# A nanobody against a carboxymuconolactone decarboxylase-like protein

The target is a bacterial protein containing a carboxymuconolactone decarboxylase-like domain. The binder is a 119-residue nanobody.

Target sequence: MDGSGKREAGLKIMAEMFGPDVTAGFTRKSGDFGGELVSMAVENVFGGIWARPGLSRRDRSLLTIAILIQARALDELRVHLRVALTNGLTKDELAEVIYHAVAYCGVPSAHSAWHVANEVLGSEQ

Starting nanobody: QVQLVESGGGLVQAGGSLRLSCAASGSVFFMATMGWYRQAPGKQRELVAAISASGTTNYADSVKGRFTISRDNAKNTVYLQMNSLKPGDTAVYYCNLRLSILGLGQDYWGQGTQVTVSS

Folding the sequences together gives this model.
Amino acid sequence: MDGSGKREAGLKIMAEMFGPDVTAGFTRKSGDFGGELVSMAVENVFGGIWARPGLSRRDRSLLTIAILIQARALDELRVHLRVALTNGLTKDELAEVIYHAVAYCGVPSAHSAWHVANEVLGSEQ
Amino acid sequence: QVQLVESGGGLVQAGGSLRLSCAASGSVFFMATMGWYRQAPGKQRELVAAISASGTTNYADSVKGRFTISRDNAKNTVYLQMNSLKPGDTAVYYCNLRLSILGLGQDYWGQGTQVTVSS
């Protein structure tokens, strides 16, 4: 499997998950500083890992969100809570993930995640 | 494709106020850090104010207390309220959208809007 196949798959997955506007910033293939990291993200993370058939994208979103809650990576969590909706999760299911996180990540981490989810998924004031 | 449209620039007397607006196209606004930069003739572009997706603000020292950045996520719009304007604030003001995934940042820029502060 060559790099062009992984790149094409990665860009497709990114457009489906984050929207087509995002892929415009990641279509550039470059040998300059920073370009290799962009290529690795497109090709290896999305084209290589997210594309693997062994877990659905829905299940991969659940796993990713759990990891981000534990890591307290709230900026990335913000992105992936919205992405989870595009991957077939519901707001109610995401709430259950946060409740589950109380048992294994503790109340402070789960509370931080709830705060982010309320900002990103909440439509009411 | 991400597009940024600034408005609200113009000519104003020292001590006056202006409000800049920047409307962003597309679905990416919710995850972006929005910013205002300015560039005076012969100078480098400098950060004026930024606001993260979560609402955390950051200001250049030269504008603290006078300028306020805010965002309206429902309208995909960022604002810069500029009060107590000084001739030194004269510049072209650029809207910036910084999109970051896996820590990899991409910047998008508007065309700029002229702010001129007369003494």
């Amino acid at each position: 499997m060559d790099g062009s196949g992984k790149r094409e798959a990665g860009l497709k997955i990114m457009a489906e998950m984050f929207g087509p506007d995002v892929t415009a910033g990641f279509t550039r293939k470059s040998g300059d500083f920073g370009g290799e990291l962009v290529s690795m993200a497109v090709e290896n993370v999305f084209g290589g890992i997210w594309a693997r058939p062994g877990l659905s994208r829905r299940d991969r979103s659940l796993l990713t969100i759990a990891i981000l809650i534990q890591a307290r990576a709230l900026d990335e969590l913000r992105v992936h809570l919205r992405v989870a909706l595009t991957n077939g999760l519901t707001k109610d299911e995401l709430a259950e993930v946060i409740y589950h996180a109380v048992a294994y990540c503790g109340v402070p981490s789960a509370h931080s995640a709830w705060h982010v989810a309320n900002e990103v998924l909440g439509s009411e004031q | 494709q991400v597009q940024l449209v600034e408005s609200g620039g113009g000519l104003v007397q020292a001590g006056g106020s202006l409000r800049l607006s920047c409307a962003a196209s597309g679905s990416v606004f919710f995850m972006a850090t929005m910013g205002w930069y300015r560039q005076a003739p012969g100078k480098q572009r400098e950060l004026v104010a930024a606001i993260s997706a979560s609402g955390t603000t950051n200001y250049a020292d030269s504008v603290k207390g006078r300028f306020t950045i805010s965002r309206d996520n429902a309208k995909n719009t960022v604002y810069l309220q500029m009060n107590s304007l000084k001739p030194g604030d004269t510049a072209v003001y650029y809207c910036n959208l910084r999109l970051s995934i896996l820590g990899l940042g991409q910047d998008y820029w508007g065309q700029g809007t002229q702010v001129t502060v007369s003494s």

The site is mostly helical. The target's F18, V22, F26, L37, V38, A41, V45, F46 and V79 form a hydrophobic surface, accompanied by the charged D21, D75, E76, R78 and R82.

At the start, the binder's CDR3 covers much of this surface with L99, I101, L102 and L104, while its CDR1 reaches the target's V22, V79 and R82. Numbering is sequential along each chain and follows no antibody scheme.

All structures and outcomes here are computed, not measured. Each variant is built on the running best, initially the starting nanobody, and compared with it.

## S54E/L99F/Y108L

The S54E/L99F/Y108L form is predicted to grip the target about as tightly as the starting nanobody. In CDR2, E54 forms a salt bridge with the target's R78 but lies near the like-charged D75. In CDR3, F99 adds the target's F26 to its V22 contact, while L108 loses the tyrosine's hydrogen bond to the target's G25 backbone. Gains and losses may cancel, and the mutations are not kept.

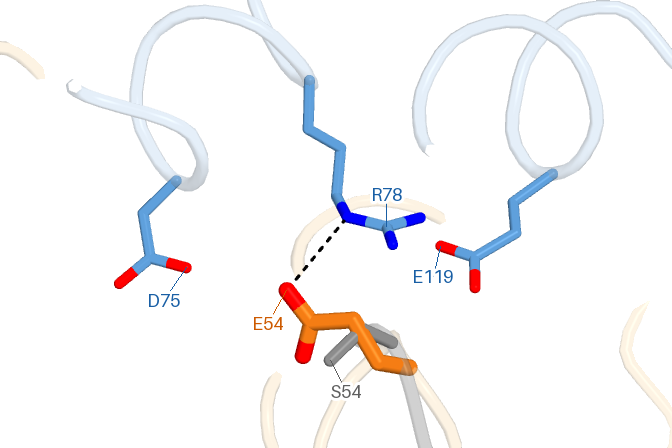
S54E beside the target's D75, R78 and E119, with the old side chain gray, the new one orange and target residues blue. Throughout, dashed lines are the polar contacts of just the one model drawn; some don't hold up in repeat predictions, and the text doesn't count them.

## S27G/S54K/G103N

Once S27G/S54K/G103N is introduced, the predicted interaction weakens. All three original residues, one in each CDR, only graze the target, and the variant has no reliable pose to show what changes. Lysine near the target's R78 could be repelled, but that is conjecture.

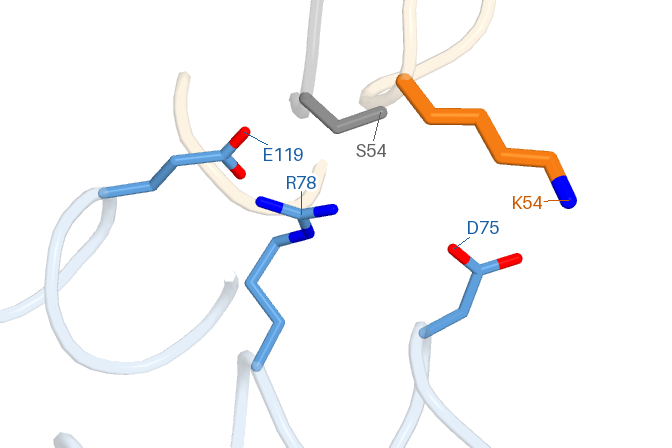
S54K with the target's D75, R78 and E119.

## F30D/L99W/Q106N

For F30D/L99W/Q106N, the model predicts impaired binding. In the running best, the binder's F30 rests on the target's R82, L99 on V22, and Q106 on G25 and F26. The variant cannot be placed confidently. Losing an aromatic ring, adding bulk at 99 or shortening 106 could each contribute.

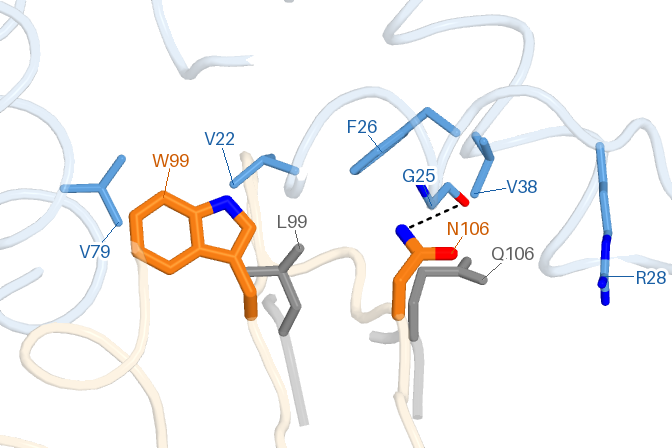
Q106N and L99W near the target's V22, G25 and F26.

## I101R/Y108G

The computed effect of I101R/Y108G on binding is unfavorable. The binder's I101 normally sits among the target's F18, V22, F26 and F46, a costly place to bury a charge. Glycine also removes the side chain that hydrogen-bonds to the target's G25. With no dependable pose, arginine is the likelier cause only on chemical grounds.

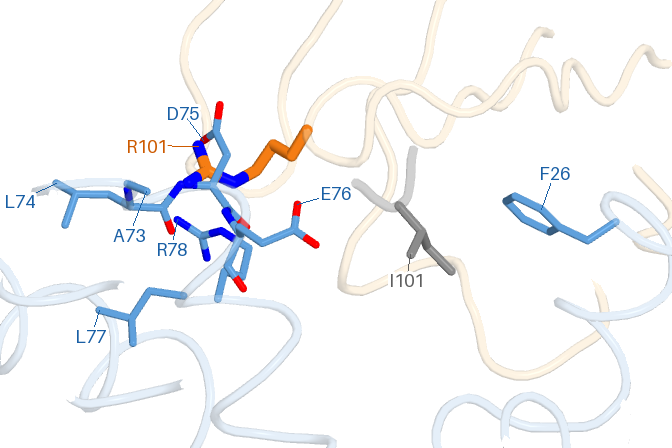
I101R laid onto the earlier design's pose, near the target's F26, D75 and E76.

## S100T/G105T

The S100T/G105T form is expected to hold the target about as tightly as the running best. Neither CDR3 position makes a steady contact beforehand. Afterwards T100 just brushes the target's E76 and V79, and T105 still contributes no lasting contact. Both positions seem to have room for threonine, but the running best stays.

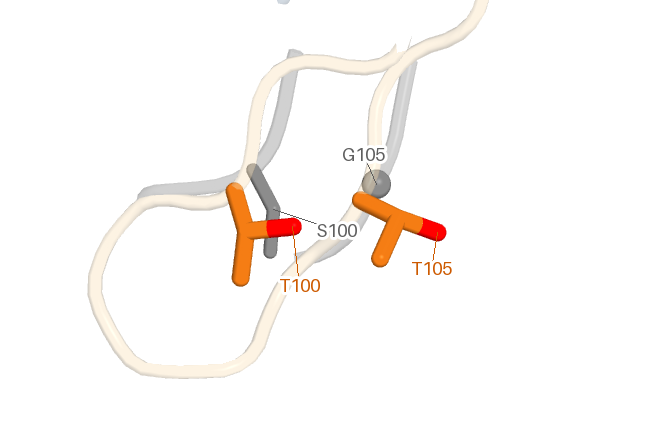
S100T and G105T, with no target residue near enough to draw.

## G26Y/S27R/L99H

With G26Y/S27R/L99H, the modelled interaction weakens. The two CDR1 mutations put large side chains where small residues skim the target's D21, and histidine brings polarity to the binder's contact with V22. Either change could be disruptive, but the pose is too uncertain to tell.

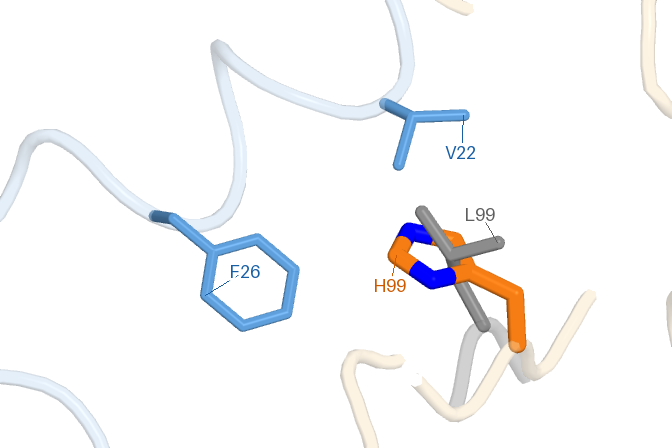
L99H with the target's V22 and F26.

## L104I/Q106V

The prediction for L104I/Q106V is improved binding. The partners do not change: the binder's I104 lies against the target's L37 and V38, and V106 against G25 and F26. Valine may suit that nonpolar patch better than glutamine, and two β-branched residues may steady CDR3. Neither mutation is tested alone, and the pair is carried forward as the new running best.

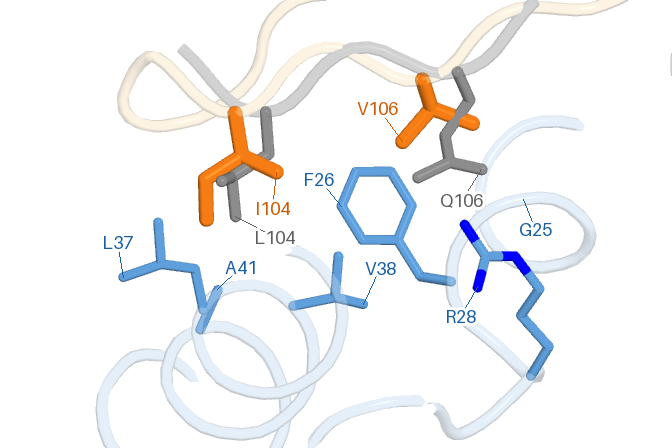
L104I and Q106V with the target's G25, F26, L37 and V38.

## F30Y/S100T/V106I

F30Y/S100T/V106I has essentially no computed effect on binding. In the running best, the binder's F30 touches the target's R78 and R82, whereas Y30 retains only R82. T100 remains marginal, and I106 meets the same target residues as valine, G25 and F26. These conservative mutations appear tolerated but are not adopted.

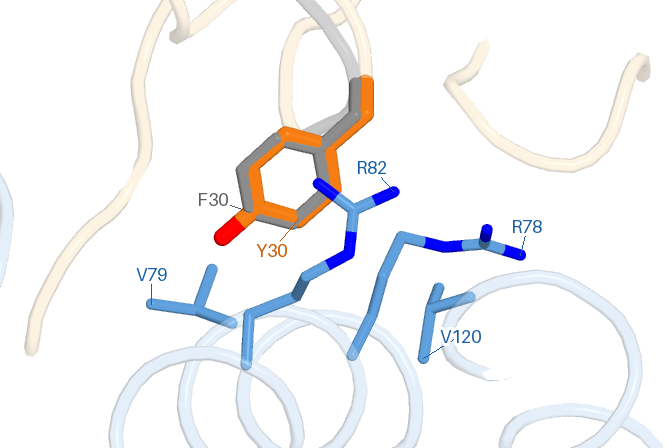
F30Y with the target's R78, V79 and R82.

## F29L/F30Y/V106I

The F29L/F30Y/V106I form is predicted to bind about as tightly as the running best. The binder's position 29 has no steady contact with either side chain, and Y30 and I106 behave as before. Elsewhere, the binder's Q1 gains contact with the target's A24, while S27 loses a backbone hydrogen bond to D21. The running best is unchanged.

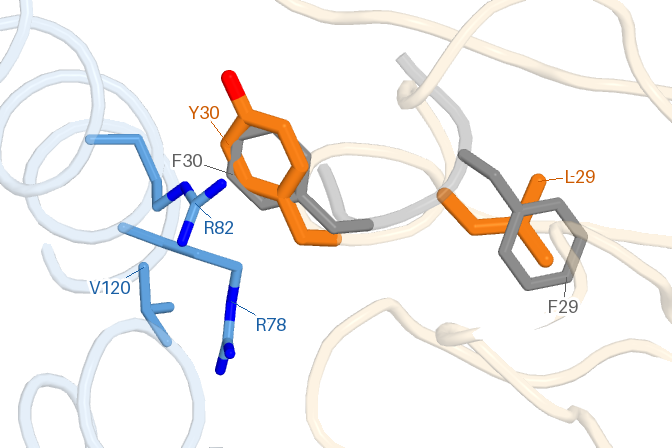
F30Y and F29L, shown with the target's R78, R82 and V120.

## L102I/Y108N

Once L102I/Y108N is introduced, the predicted interaction weakens. The binder's I102 still contacts the target's A41, V45 and F46, but the backbone hydrogen bond from this position to E76 disappears. N108 gives up the tyrosine's hydrogen bonds to the target's V22 and G25 backbone.

New contacts from the binder's M31 to R78 and S100 to E76 apparently do not compensate. Branching close to the backbone at 102 may shift the loop, though this variant cannot separate the two mutations.

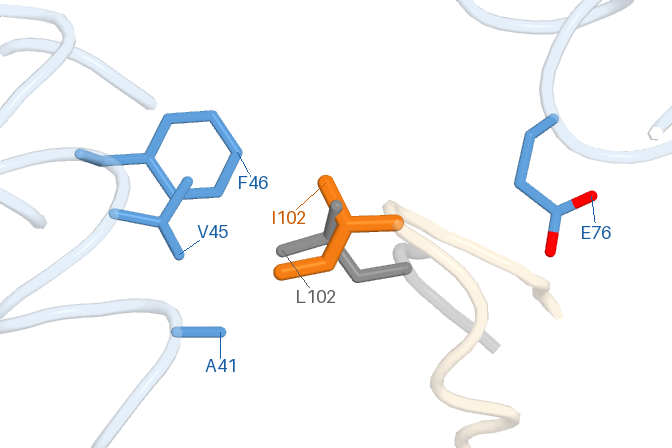
L102I with the target's A41, V45, F46 and E76.

## V28I/S54G

For V28I/S54G, the model predicts roughly unaltered binding. The binder's I28 leaves the target's V22 and only grazes F18, while G54 stays as peripheral as serine. The binder's Y108 picks up a hydrogen bond to the target's D21 backbone. The valine contact seems dispensable here, and neither mutation is kept.

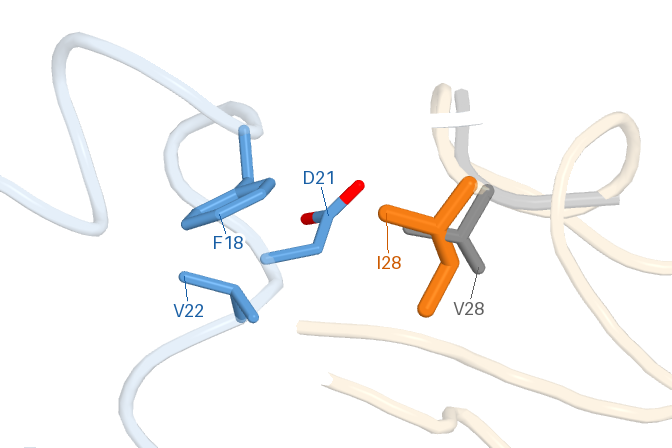
V28I with the target's F18, D21 and V22.

## S54G/S100T

The expected effect of S54G/S100T on binding is close to nil. Like serine, the binder's G54 hardly reaches the target's R78 and E119, and T100 loses contacts with E76 and V79 that were already faint. Neither serine appears to matter much, and the running best stands.

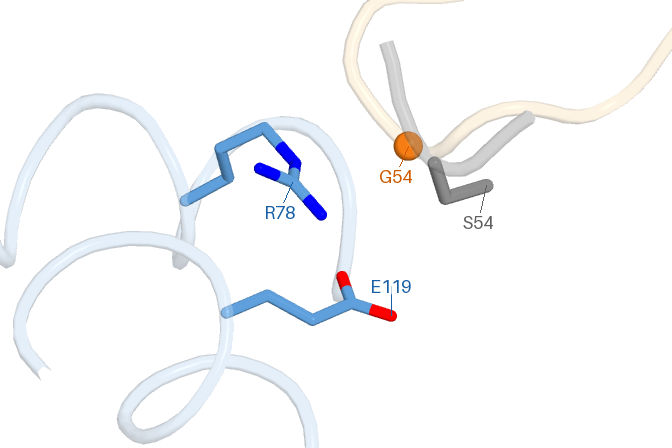
S54G with the target's R78 and E119.

## I101N/Y108M

The I101N/Y108M form is predicted to grip the target far less tightly. Asparagine replaces the isoleucine nestled against the target's F18, F26 and F46, and methionine removes the tyrosine's hydrogen bonds. No trustworthy pose emerges. Because leucine at 108 appeared in a neutral variant, suspicion falls on the polar amide at 101, which aromatic rings would poorly satisfy.

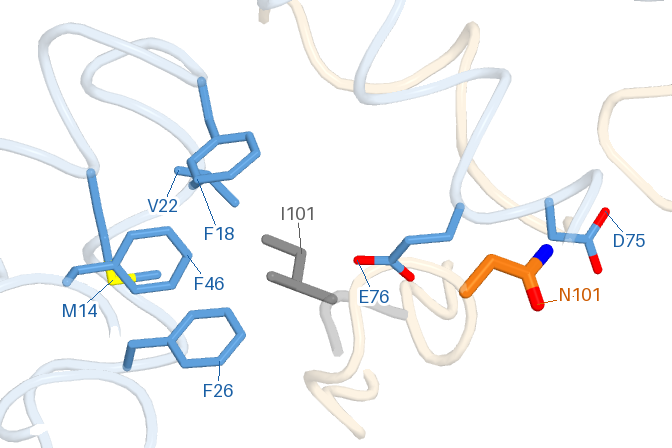
I101N laid onto the earlier design's pose, among the target's F18, V22, F26 and F46.

## V28F/S54N/I101W

With V28F/S54N/I101W, the modelled interaction weakens sharply. The binder gains a ring at 28, beside the target's V22, an amide at the peripheral 54, and a much larger side chain at 101. The pose is unreliable, but tryptophan may overfill the space among the target's phenylalanines. If so, position 101 needs a suitable size as well as hydrophobicity.

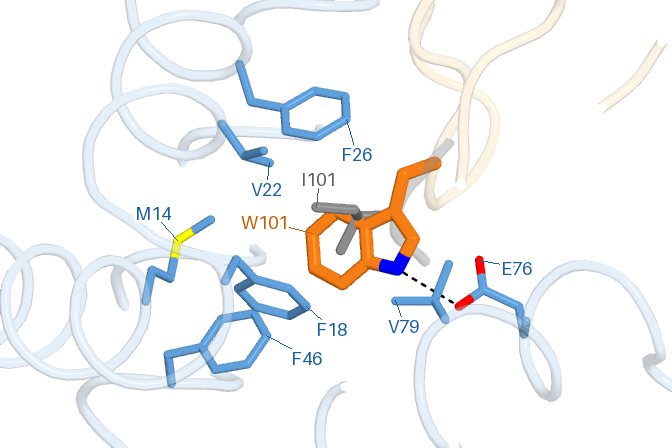
I101W with the target's M14, F18, F26 and F46.

## A53K/S54T/L102Y

The prediction for A53K/S54T/L102Y is severely impaired binding. Lysine replaces the binder's alanine against the target's R78, bringing like charges together, and threonine alters the lightly engaged 54. Tyrosine must fit where leucine meets the target's A41, V45 and F46. Repulsion and crowding are both plausible, and no firm pose is available to distinguish them.

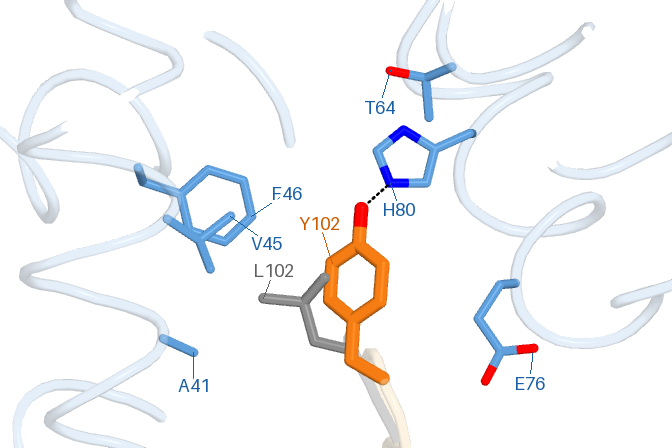
L102Y with the target's A41, V45, F46 and E76.

## G26L/S27G/Y108F

The computed effect of G26L/S27G/Y108F on binding is negligible. The binder's L26 only skims the target's D21, and G27 loses its backbone hydrogen bond to that residue. F108 cannot make the tyrosine's hydrogen bonds but lies against the target's D21, V22 and G25.

Meanwhile, the binder's V2 and S100 gain hydrogen bonds to the target's D21 and E76, respectively, and M31 reaches R82. These edge contacts seem interchangeable, and the running best is retained.

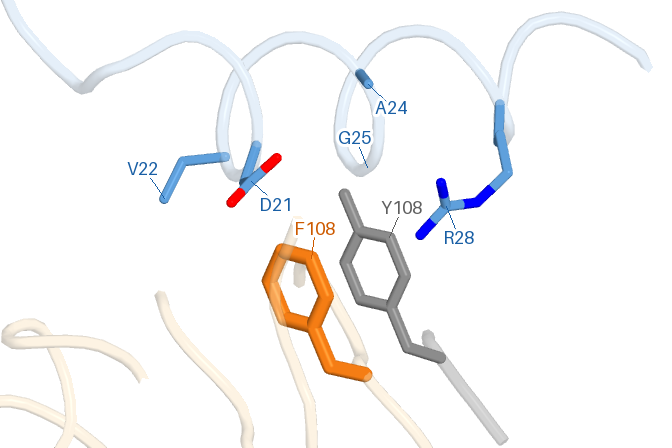
Y108F with the target's D21, V22 and G25.

## F30W/G103Y/Y108N

The F30W/G103Y/Y108N form is predicted to grip the target far more tightly, and it becomes the running best. The binder's W30 keeps the target's R82 and exchanges R78 for V79. Its broad ring may cover the valine while lying along the arginine. Y103 only brushes the target's A73 and E76, and N108 gives up the tyrosine's hydrogen bonds, just grazing G25.

Elsewhere, the binder's S27 and V28 settle against the target's D21, with S27 trading its backbone hydrogen bond for another. The binder's I104 loses the target's V38.

Tryptophan is an appealing explanation, but no mutation is isolated and the contacts do not fully explain so large a gain. Y108N's presence here also suggests that L102I was the liability in their earlier pairing.

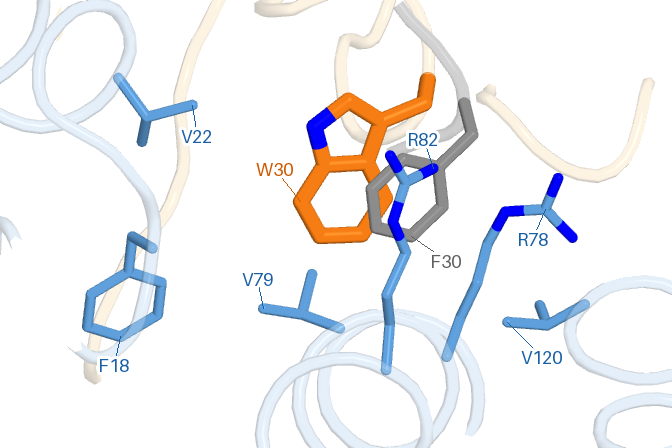
F30W with the target's R78, V79 and R82.

## The final design

The best design overall carries F30W/G103Y/L104I/Q106V/Y108N. It is predicted to bind far better than the starting nanobody, with moderate confidence in the modelled interface.

Final nanobody: QVQLVESGGGLVQAGGSLRLSCAASGSVFWMATMGWYRQAPGKQRELVAAISASGTTNYADSVKGRFTISRDNAKNTVYLQMNSLKPGDTAVYYCNLRLSILYIGVDNWGQGTQVTVSS

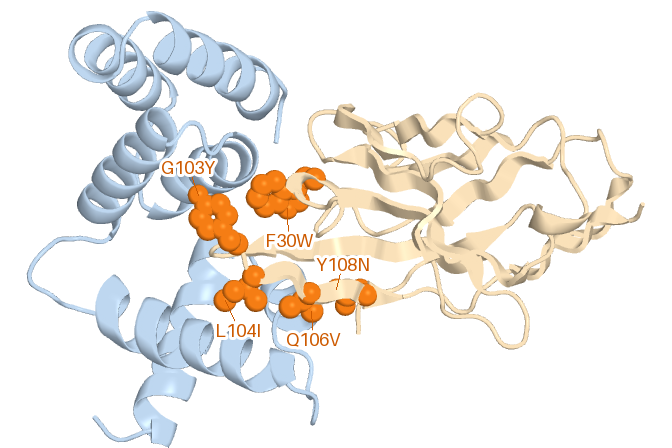
The whole final complex, with the target pale blue, the binder pale orange and side chains that differ from the start as orange spheres.

## What this target wants from a binder

The predictions favor a core of medium-sized aliphatic side chains in CDR3. The binder's I101 meets the target's F18, F26 and F46, while L102 meets A41, V45 and F46 and makes a backbone hydrogen bond to E76. Every variant altering either position fares worse, though always with other mutations present. Beside them, isoleucine at 104 and valine or isoleucine at 106 suit the target's L37 and F26, and leucine at 99 lies near G25.

In CDR1, the predictions favor an aromatic residue at 30, with tryptophan against the target's V79 and R82 in the best design. The binder's M31 covers the target's V22 and V79, and S27 and V28 engage D21. Positions 100, 105 and 108 appear more forgiving, as does 54 for glycine or glutamate.

The predictions argue against charge, polarity or great bulk at 101, and against reshaping L102. More tentatively, they also disfavor histidine or tryptophan at 99 and lysine at 53 or 54, next to the target's R78.